The target was a putative pre-16S rRNA nuclease from Gammaproteobacteria.

Target sequence: MIAGNRPFHDSASTWPPCNRRAGMPEAAGALLGIDFGERTVGLAIGHRLTGSARPLDPIRYRDSESLMTGLDSVMRQWRPSLIVIGLPLAGDGSESDMSRRVRDFADRLENQQPGIDIRFQDERLSSHAAAERHASRRQQGRAKRSDAKRLDSVAAAVILESWMGENS

Starting minibinder: SVEAVKKELRREFKELLDTAATLPREEFWARIGELEGMIKRNLNKEEQAQYLYLAGFVIQQYGYMQRKAAEDAAANGLQ

Backbone model:
Amino acid sequence: MIAGNRPFHDSASTWPPCNRRAGMPEAAGALLGIDFGERTVGLAIGHRLTGSARPLDPIRYRDSESLMTGLDSVMRQWRPSLIVIGLPLAGDGSESDMSRRVRDFADRLENQQPGIDIRFQDERLSSHAAAERHASRRQQGRAKRSDAKRLDSVAAAVILESWMGENS
Amino acid sequence: SVEAVKKELRREFKELLDTAATLPREEFWARIGELEGMIKRNLNKEEQAQYLYLAGFVIQQYGYMQRKAAEDAAANGLQ
């Protein structure tokens, strides 16, 4: 009866936070997937034990400072123990202009979050099964207008699930 | 067996994540309580820490998805 009159419920306050602790097994923390783009960064959150990822609100940014501020907020909220960033190599595996920008972005992120574990997912190797699962979710979620806001983050979810499938 | 319990726990937590946007709060917390009981009764301390952290992740995701659903409903109500 009284629950509707309080801030977000107290039951969550008795649970361990979903972040990495010293001595915890590798699978204990949340994972963050990133699809870096020139004006928009797609984001997804997942966990190794479930093997699934969900899109988050993307970051739309004007400059590097506004991007990094948005990322700091996401990191504080989710406290992931590992970040997976999509790496858009050229078809022959060589660096592209965008893949170089991704590496520069990763360097900035590492400087912002010292000690964070950053891994790259070669986007040429993204799982067709992961893409199919998220395409099915988009068909279901397309009936709800609210899901349109996170379409820019679906690639990040595919990237993260592909990485988890290869590193399970 | 302990491995069968772990498999069931992972399946149940995944189902909670898959339904998080629409699952009523009372039902969500009832299910979390059942899963907490399974964790504490069947797993050792190290395994409990692992699965309680997973529960915490699911709880945080549920809160996020419920907030986004409420924000979307408020925006639609202004139309």

All the structures here, and the binding outcomes drawn from them, were computed rather than measured.

Step 1 was M65V, in the binder's third helix, where the methionine only grazed target R54. The prediction was that the target would be held more tightly with this mutation, so it became part of the incumbent. The valine packed against R54, and that arginine also gained hydrogen bonds to binder Q61 and the backbone of binder L17, while binder W29 lost contact with target S11. A short, branched side chain may have supported the arginine while leaving its tip room to find polar partners.

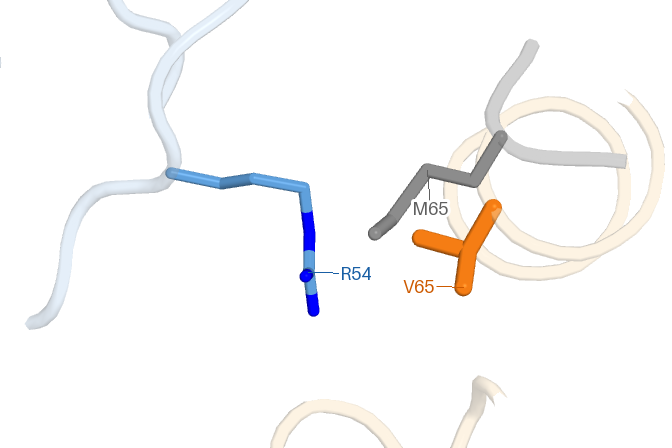
M65V beside target R54, with the old side chain in gray, the new one in orange and the target residue in blue. Throughout, dashed lines are the polar contacts of just the one model drawn; a bond that most other predictions lack is treated as absent in the text.

Step 2 tried A75E, near the end of helix 3, where the alanine had no lasting contact with the target. As modeled, it appeared to enhance binding, and it was kept. The glutamate had no steady partner in this structure either, and the only new contact was far away, between binder F57 and target C18. Long-range attraction to the target's basic residues is a possibility, but the contacts did not explain the gain.

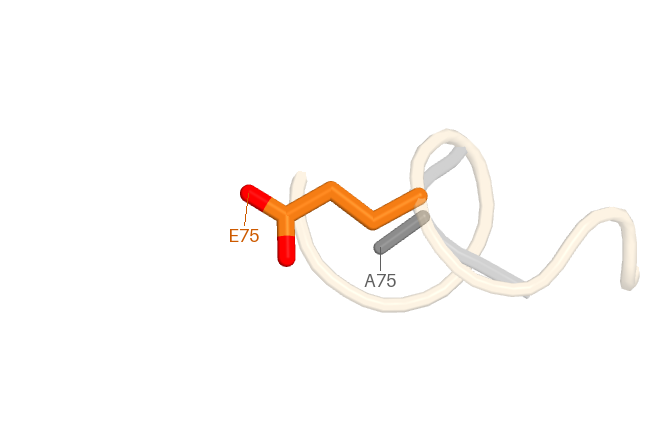
A75E, with the old binder laid onto the new pose and no target residue close enough to draw.

Step 3, W29N, replaced a helix 2 tryptophan that lay against target H9 and W15. Predicted affinity stayed near that of the incumbent, which remained in place. The small, polar asparagine made neither contact, suggesting that this ring's packing on the target's N-terminal stretch had contributed little.

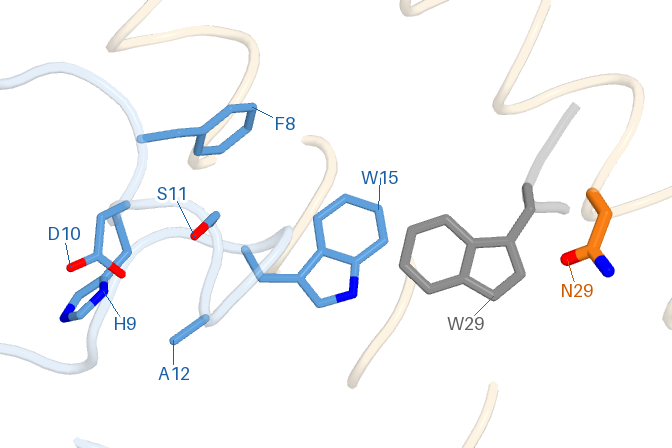
W29N with target F8, H9, D10, S11, A12 and W15.

Step 4 was Q60S in helix 3. The glutamine had packed against target W78 and hydrogen-bonded to the backbone of target Q77. Introducing serine decreased the predicted affinity, so Q60 stayed. The hydrogen bond was gone and W78 was only brushed. Serine is polar too, but it was probably too short to fill the space as glutamine did.

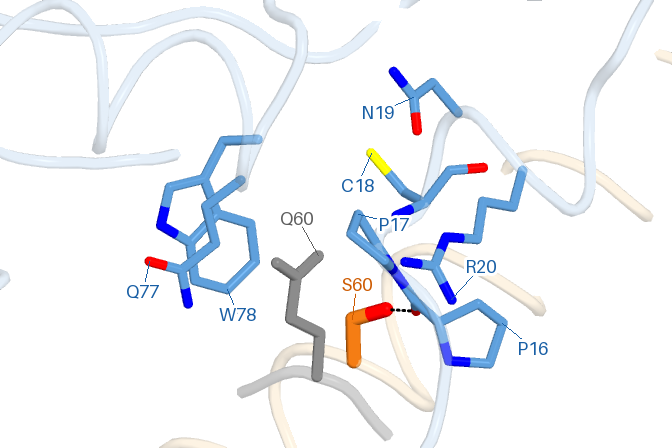
Q60S with target Q77, W78 and the stretch from P16 to R20.

Step 5 changed the next residue, Q61F, where the glutamine hydrogen-bonded to target R54 and rested on target W78. With phenylalanine there, the target was expected to be held more tightly, and the mutation joined M65V+A75E in the incumbent. The ring packed against target I45, R54 and W78. An aliphatic side chain, an arginine and an indole make good surroundings for an aromatic ring, which likely more than repaid the lost hydrogen bond. The pose also shifted: binder D18 formed a salt bridge with target R54, and binder K68 packed against target D57. Binder L17 lost its backbone bond to R54, and binder I32 and E36 came away from target W15.

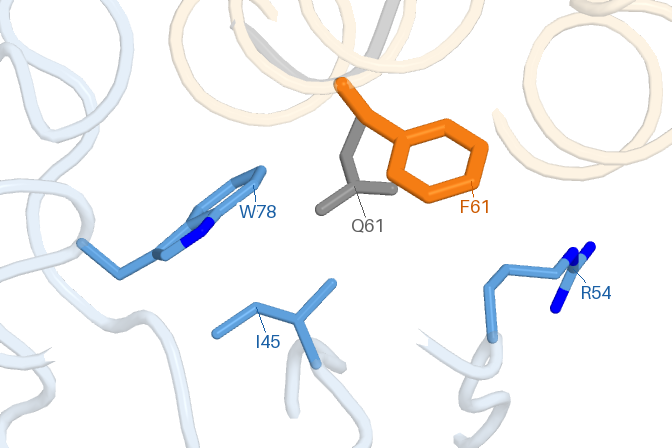
Q61F with target I45, R54 and W78, the old binder laid onto the new pose.

Step 6 was Q60F, at a glutamine whose one steady contact was now with target W78. In the model this appeared to impair binding, and it was dropped. The ring reached both Q77 and W78 of the target, and the pose moved, bringing binder K68 against target R150. Since a smaller polar residue and a bulkier aromatic one both fared worse, the site may need glutamine's combination of reach, flexibility and a polar tip.

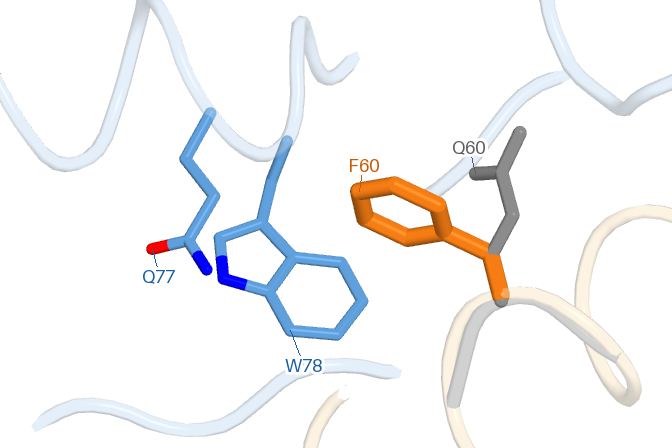
Q60F with target Q77 and W78, the old binder laid onto the new pose.

Step 7, R25I, altered a helix 2 arginine that had no regular target partner. Computed affinity was about level with the incumbent's, so the mutation was not taken up. In a shifted pose the isoleucine met target F8, and binder W29 met target W15. As in step 3, packing on the target's N-terminal stretch seemed to count for little.

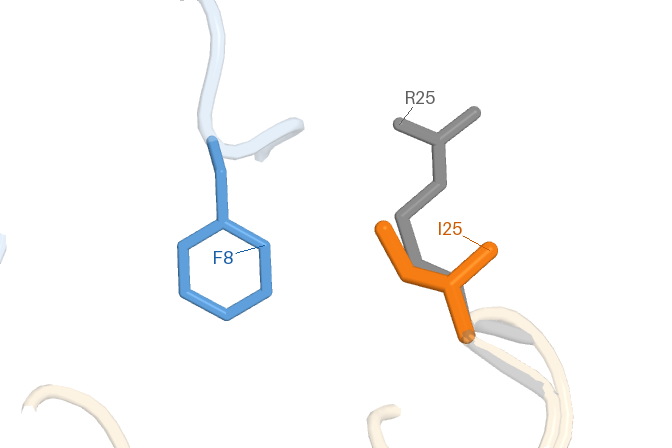
R25I with target F8, the old binder laid onto the new pose.

Step 8 was G56M, at a helix 3 glycine with no stable target contact. Adding the methionine left predicted affinity essentially unchanged, and G56 stayed. The new side chain lay against target W15, P16 and C18. The pose changed too, with binder E36 packing and hydrogen-bonding to W15 and binder L52 reaching P16. If this part of the target is flexible, the cost of ordering it could have canceled the benefit of the added contacts.

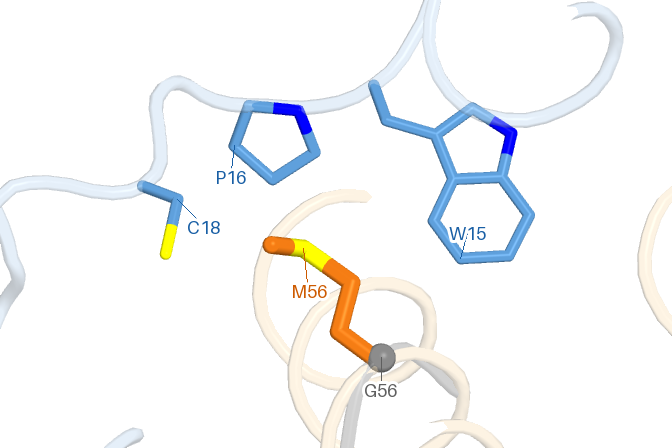
G56M with target W15, P16 and C18, the old binder laid onto the new pose.

Step 9, E36G, removed a helix 2 side chain that just brushed target R21. The target was predicted to be held about equally tightly, and the incumbent stood. Glycine made no steady contact, while binder W29, I32 and A55 settled against target W15 as the pose moved. The glutamate had apparently been doing little for binding.

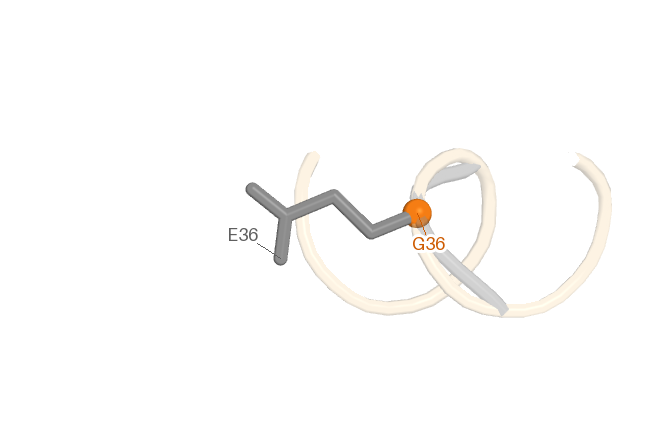
E36G, with the old binder laid onto the new pose and no target residue near enough to draw.

Step 10 tried E75D in helix 3. By now the glutamate packed against target R145 and formed salt bridges with both it and target K149. The modeled change appeared to leave binding unaffected and was not kept. Aspartate, one methylene shorter, only grazed K149, and the shifted pose put binder E36 and A55 against target W15. Exposed salt bridges often add little because water competes for them, so the negative charge may have mattered more than the exact pairing.

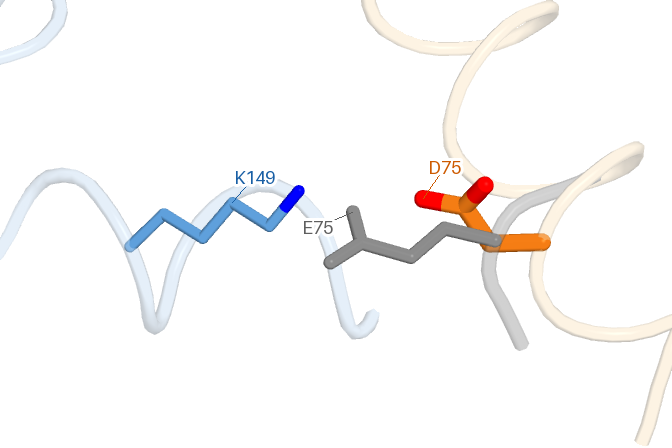
E75D with target K149, the old binder laid onto the new pose.

Step 11 was Q50I, early in helix 3, where the glutamine made slight contact with target L49. Predicted affinity held at the incumbent's level, and Q50 stayed. Isoleucine packed against target P25 in an altered pose. Binder I32, E36 and A55 gained contact with target W15, but binder L54 left target T50 and binder D72 left target S146. The gains and losses may simply have balanced.

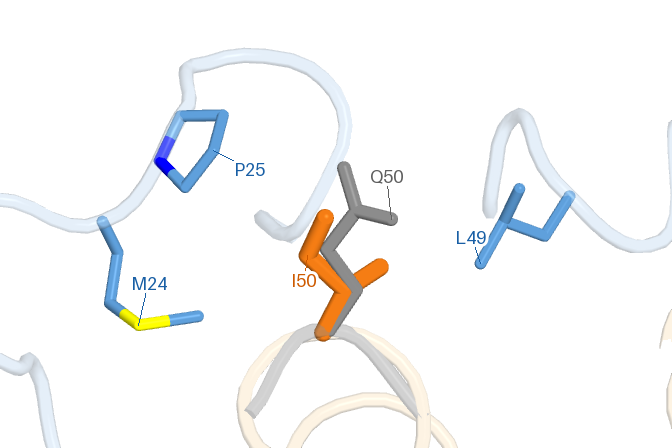
Q50I with target M24, P25 and L49, the old binder laid onto the new pose.

Step 12, W29F, revisited the helix 2 tryptophan, which no longer had a steady target contact in the incumbent. Putting phenylalanine there left computed affinity about the same, and it was not adopted. The pose shifted and the smaller ring lay against target H9. With both asparagine and phenylalanine tolerated, this position looked peripheral to binding.

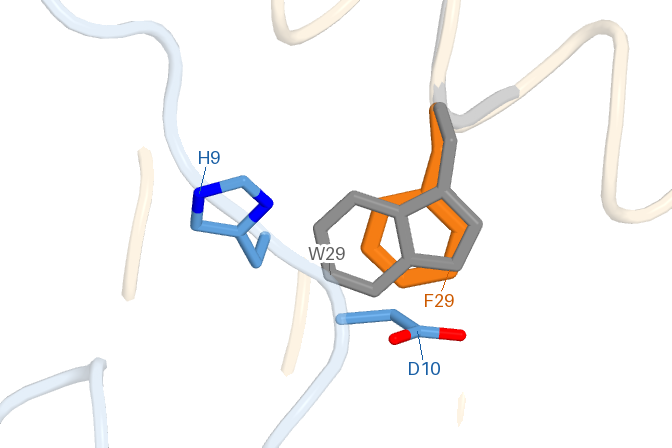
W29F with target H9 and D10, the old binder laid onto the new pose.

Step 13 was L17M in helix 1, where the leucine lightly touched target T50, S52 and R54. The expected hold on the target was about as tight as before, so L17 remained. Methionine packed against R54, and the pose moved to bring binder I32 and E36 onto target W15 and binder Y53 onto target P16. Two hydrophobic residues of similar size probably served equally well here.

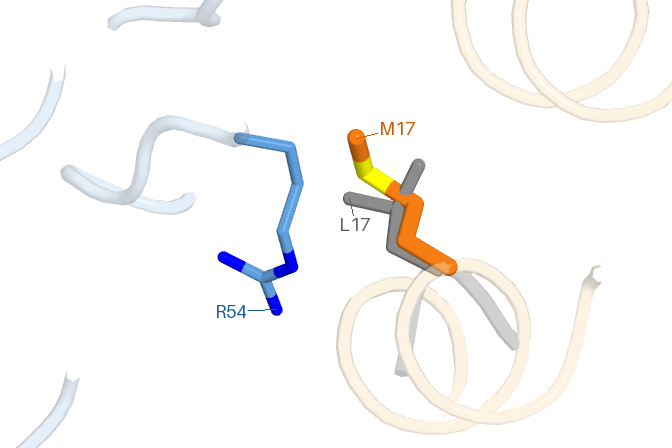
L17M with target R54, the old binder laid onto the new pose.

Step 14, G63D, placed a charge at a helix 3 glycine that had no consistent target contact. Binding appeared unaffected in the model, and the incumbent was unchanged. Although the pose shifted, the aspartate found no partner, which presumably left it little to gain or disturb.

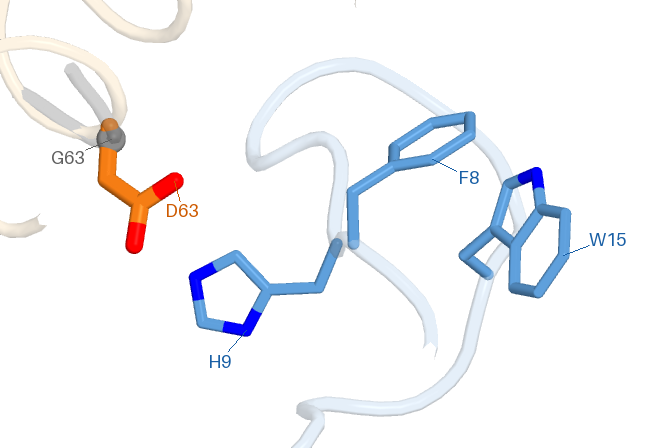
G63D with target F8, H9 and W15.

Step 15 was D18Y, at a helix 1 aspartate that formed salt bridges with target R54 and R137. Predicted affinity was comparable to the incumbent's, and D18 stayed. Tyrosine packed against target S52, R54 and R137 and hydrogen-bonded to target E161. In the shifted pose, binder K14 also met target S52 and binder W29 met target W15. Arginines can pair with a carboxylate or lie against an aromatic ring, and one interaction may have replaced the other at similar value.

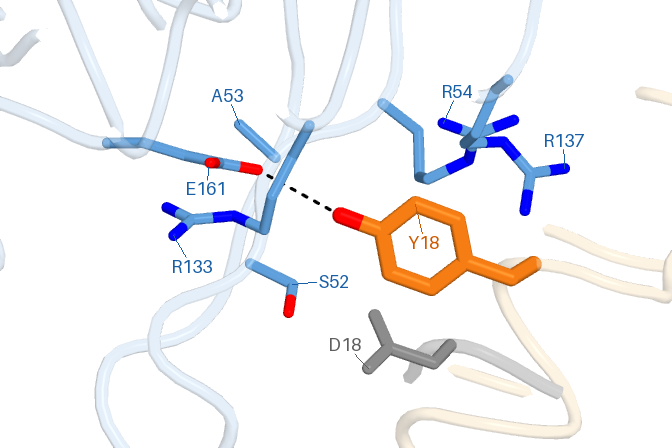
D18Y with target S52, A53, R54, R133, R137 and E161.

Step 16 tried Y64I in helix 3. The tyrosine lay against target L56 and W78 and hydrogen-bonded to the backbone of target D57. Introducing isoleucine lowered the predicted affinity, and it was rejected. It packed against target Q77 and W78 but lost both L56 and the hydrogen bond. As the pose moved, binder K68 stopped packing against target D57, binder D72 left target S146, and binder E75 lost its salt bridge to target K149. The tyrosine's long ring and hydroxyl probably helped seat this whole end of the helix.

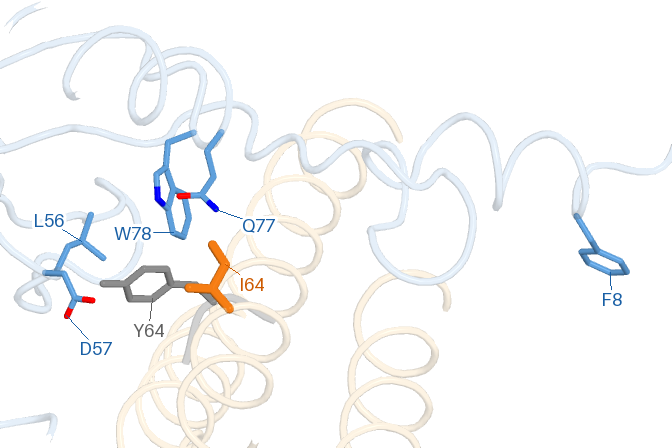
Y64I with target F8, L56, D57, Q77 and W78.

Step 17 was G33E, at a helix 2 glycine without a steady target contact. The target was predicted to be held about as tightly either way, so the mutation was left out. The glutamate found no lasting partner, and the pose shifted, costing binder E75 its salt bridge to target K149. That fit the suggestion from step 10 that this particular bridge was dispensable.

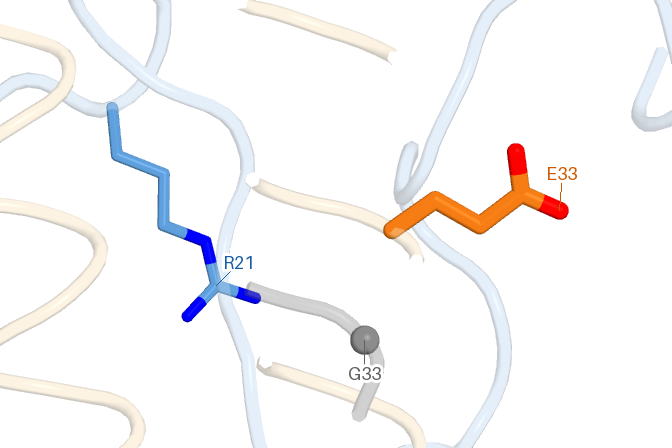
G33E with target R21.

The best design overall was Q61F+M65V+A75E. It was predicted to bind far better than the starting design, and its interface was modeled with confidence.

Final sequence: SVEAVKKELRREFKELLDTAATLPREEFWARIGELEGMIKRNLNKEEQAQYLYLAGFVIQFYGYVQRKAAEDAAENGLQ

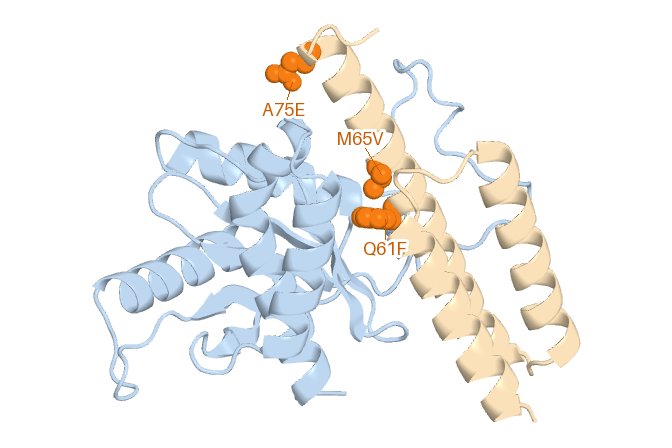
The whole final complex, with the target in pale blue, the binder in pale orange and the side chains that differ from the start as orange spheres.

Against this target, the predictions favored a binder whose third helix presented aromatic side chains to the surface around target I45, R54, L56 and W78. That meant phenylalanine at binder position 61 and tyrosine at 64, where it could both pack and bond to the target backbone. Beside them, glutamine was preferred at 60 and a compact valine at 65. In the final model, binder F57 also covered target A30, I45, G46, H47 and W78, while binder R10, K14, Y51 and L54 gathered around target L49 and T50, although none of these positions was varied.

At the edges, the predictions favored an acidic residue at binder position 75, near target R145 and K149, and accepted either aspartate or tyrosine at 18, facing target R54 and R137. They argued against shrinking binder Q60 to serine, enlarging it to phenylalanine, or trading binder Y64 for a short aliphatic residue such as isoleucine. They offered no reward for the mutations tried in helix 2 or for extra packing on the target's N-terminal stretch, where contacts often came and went with little change in predicted binding.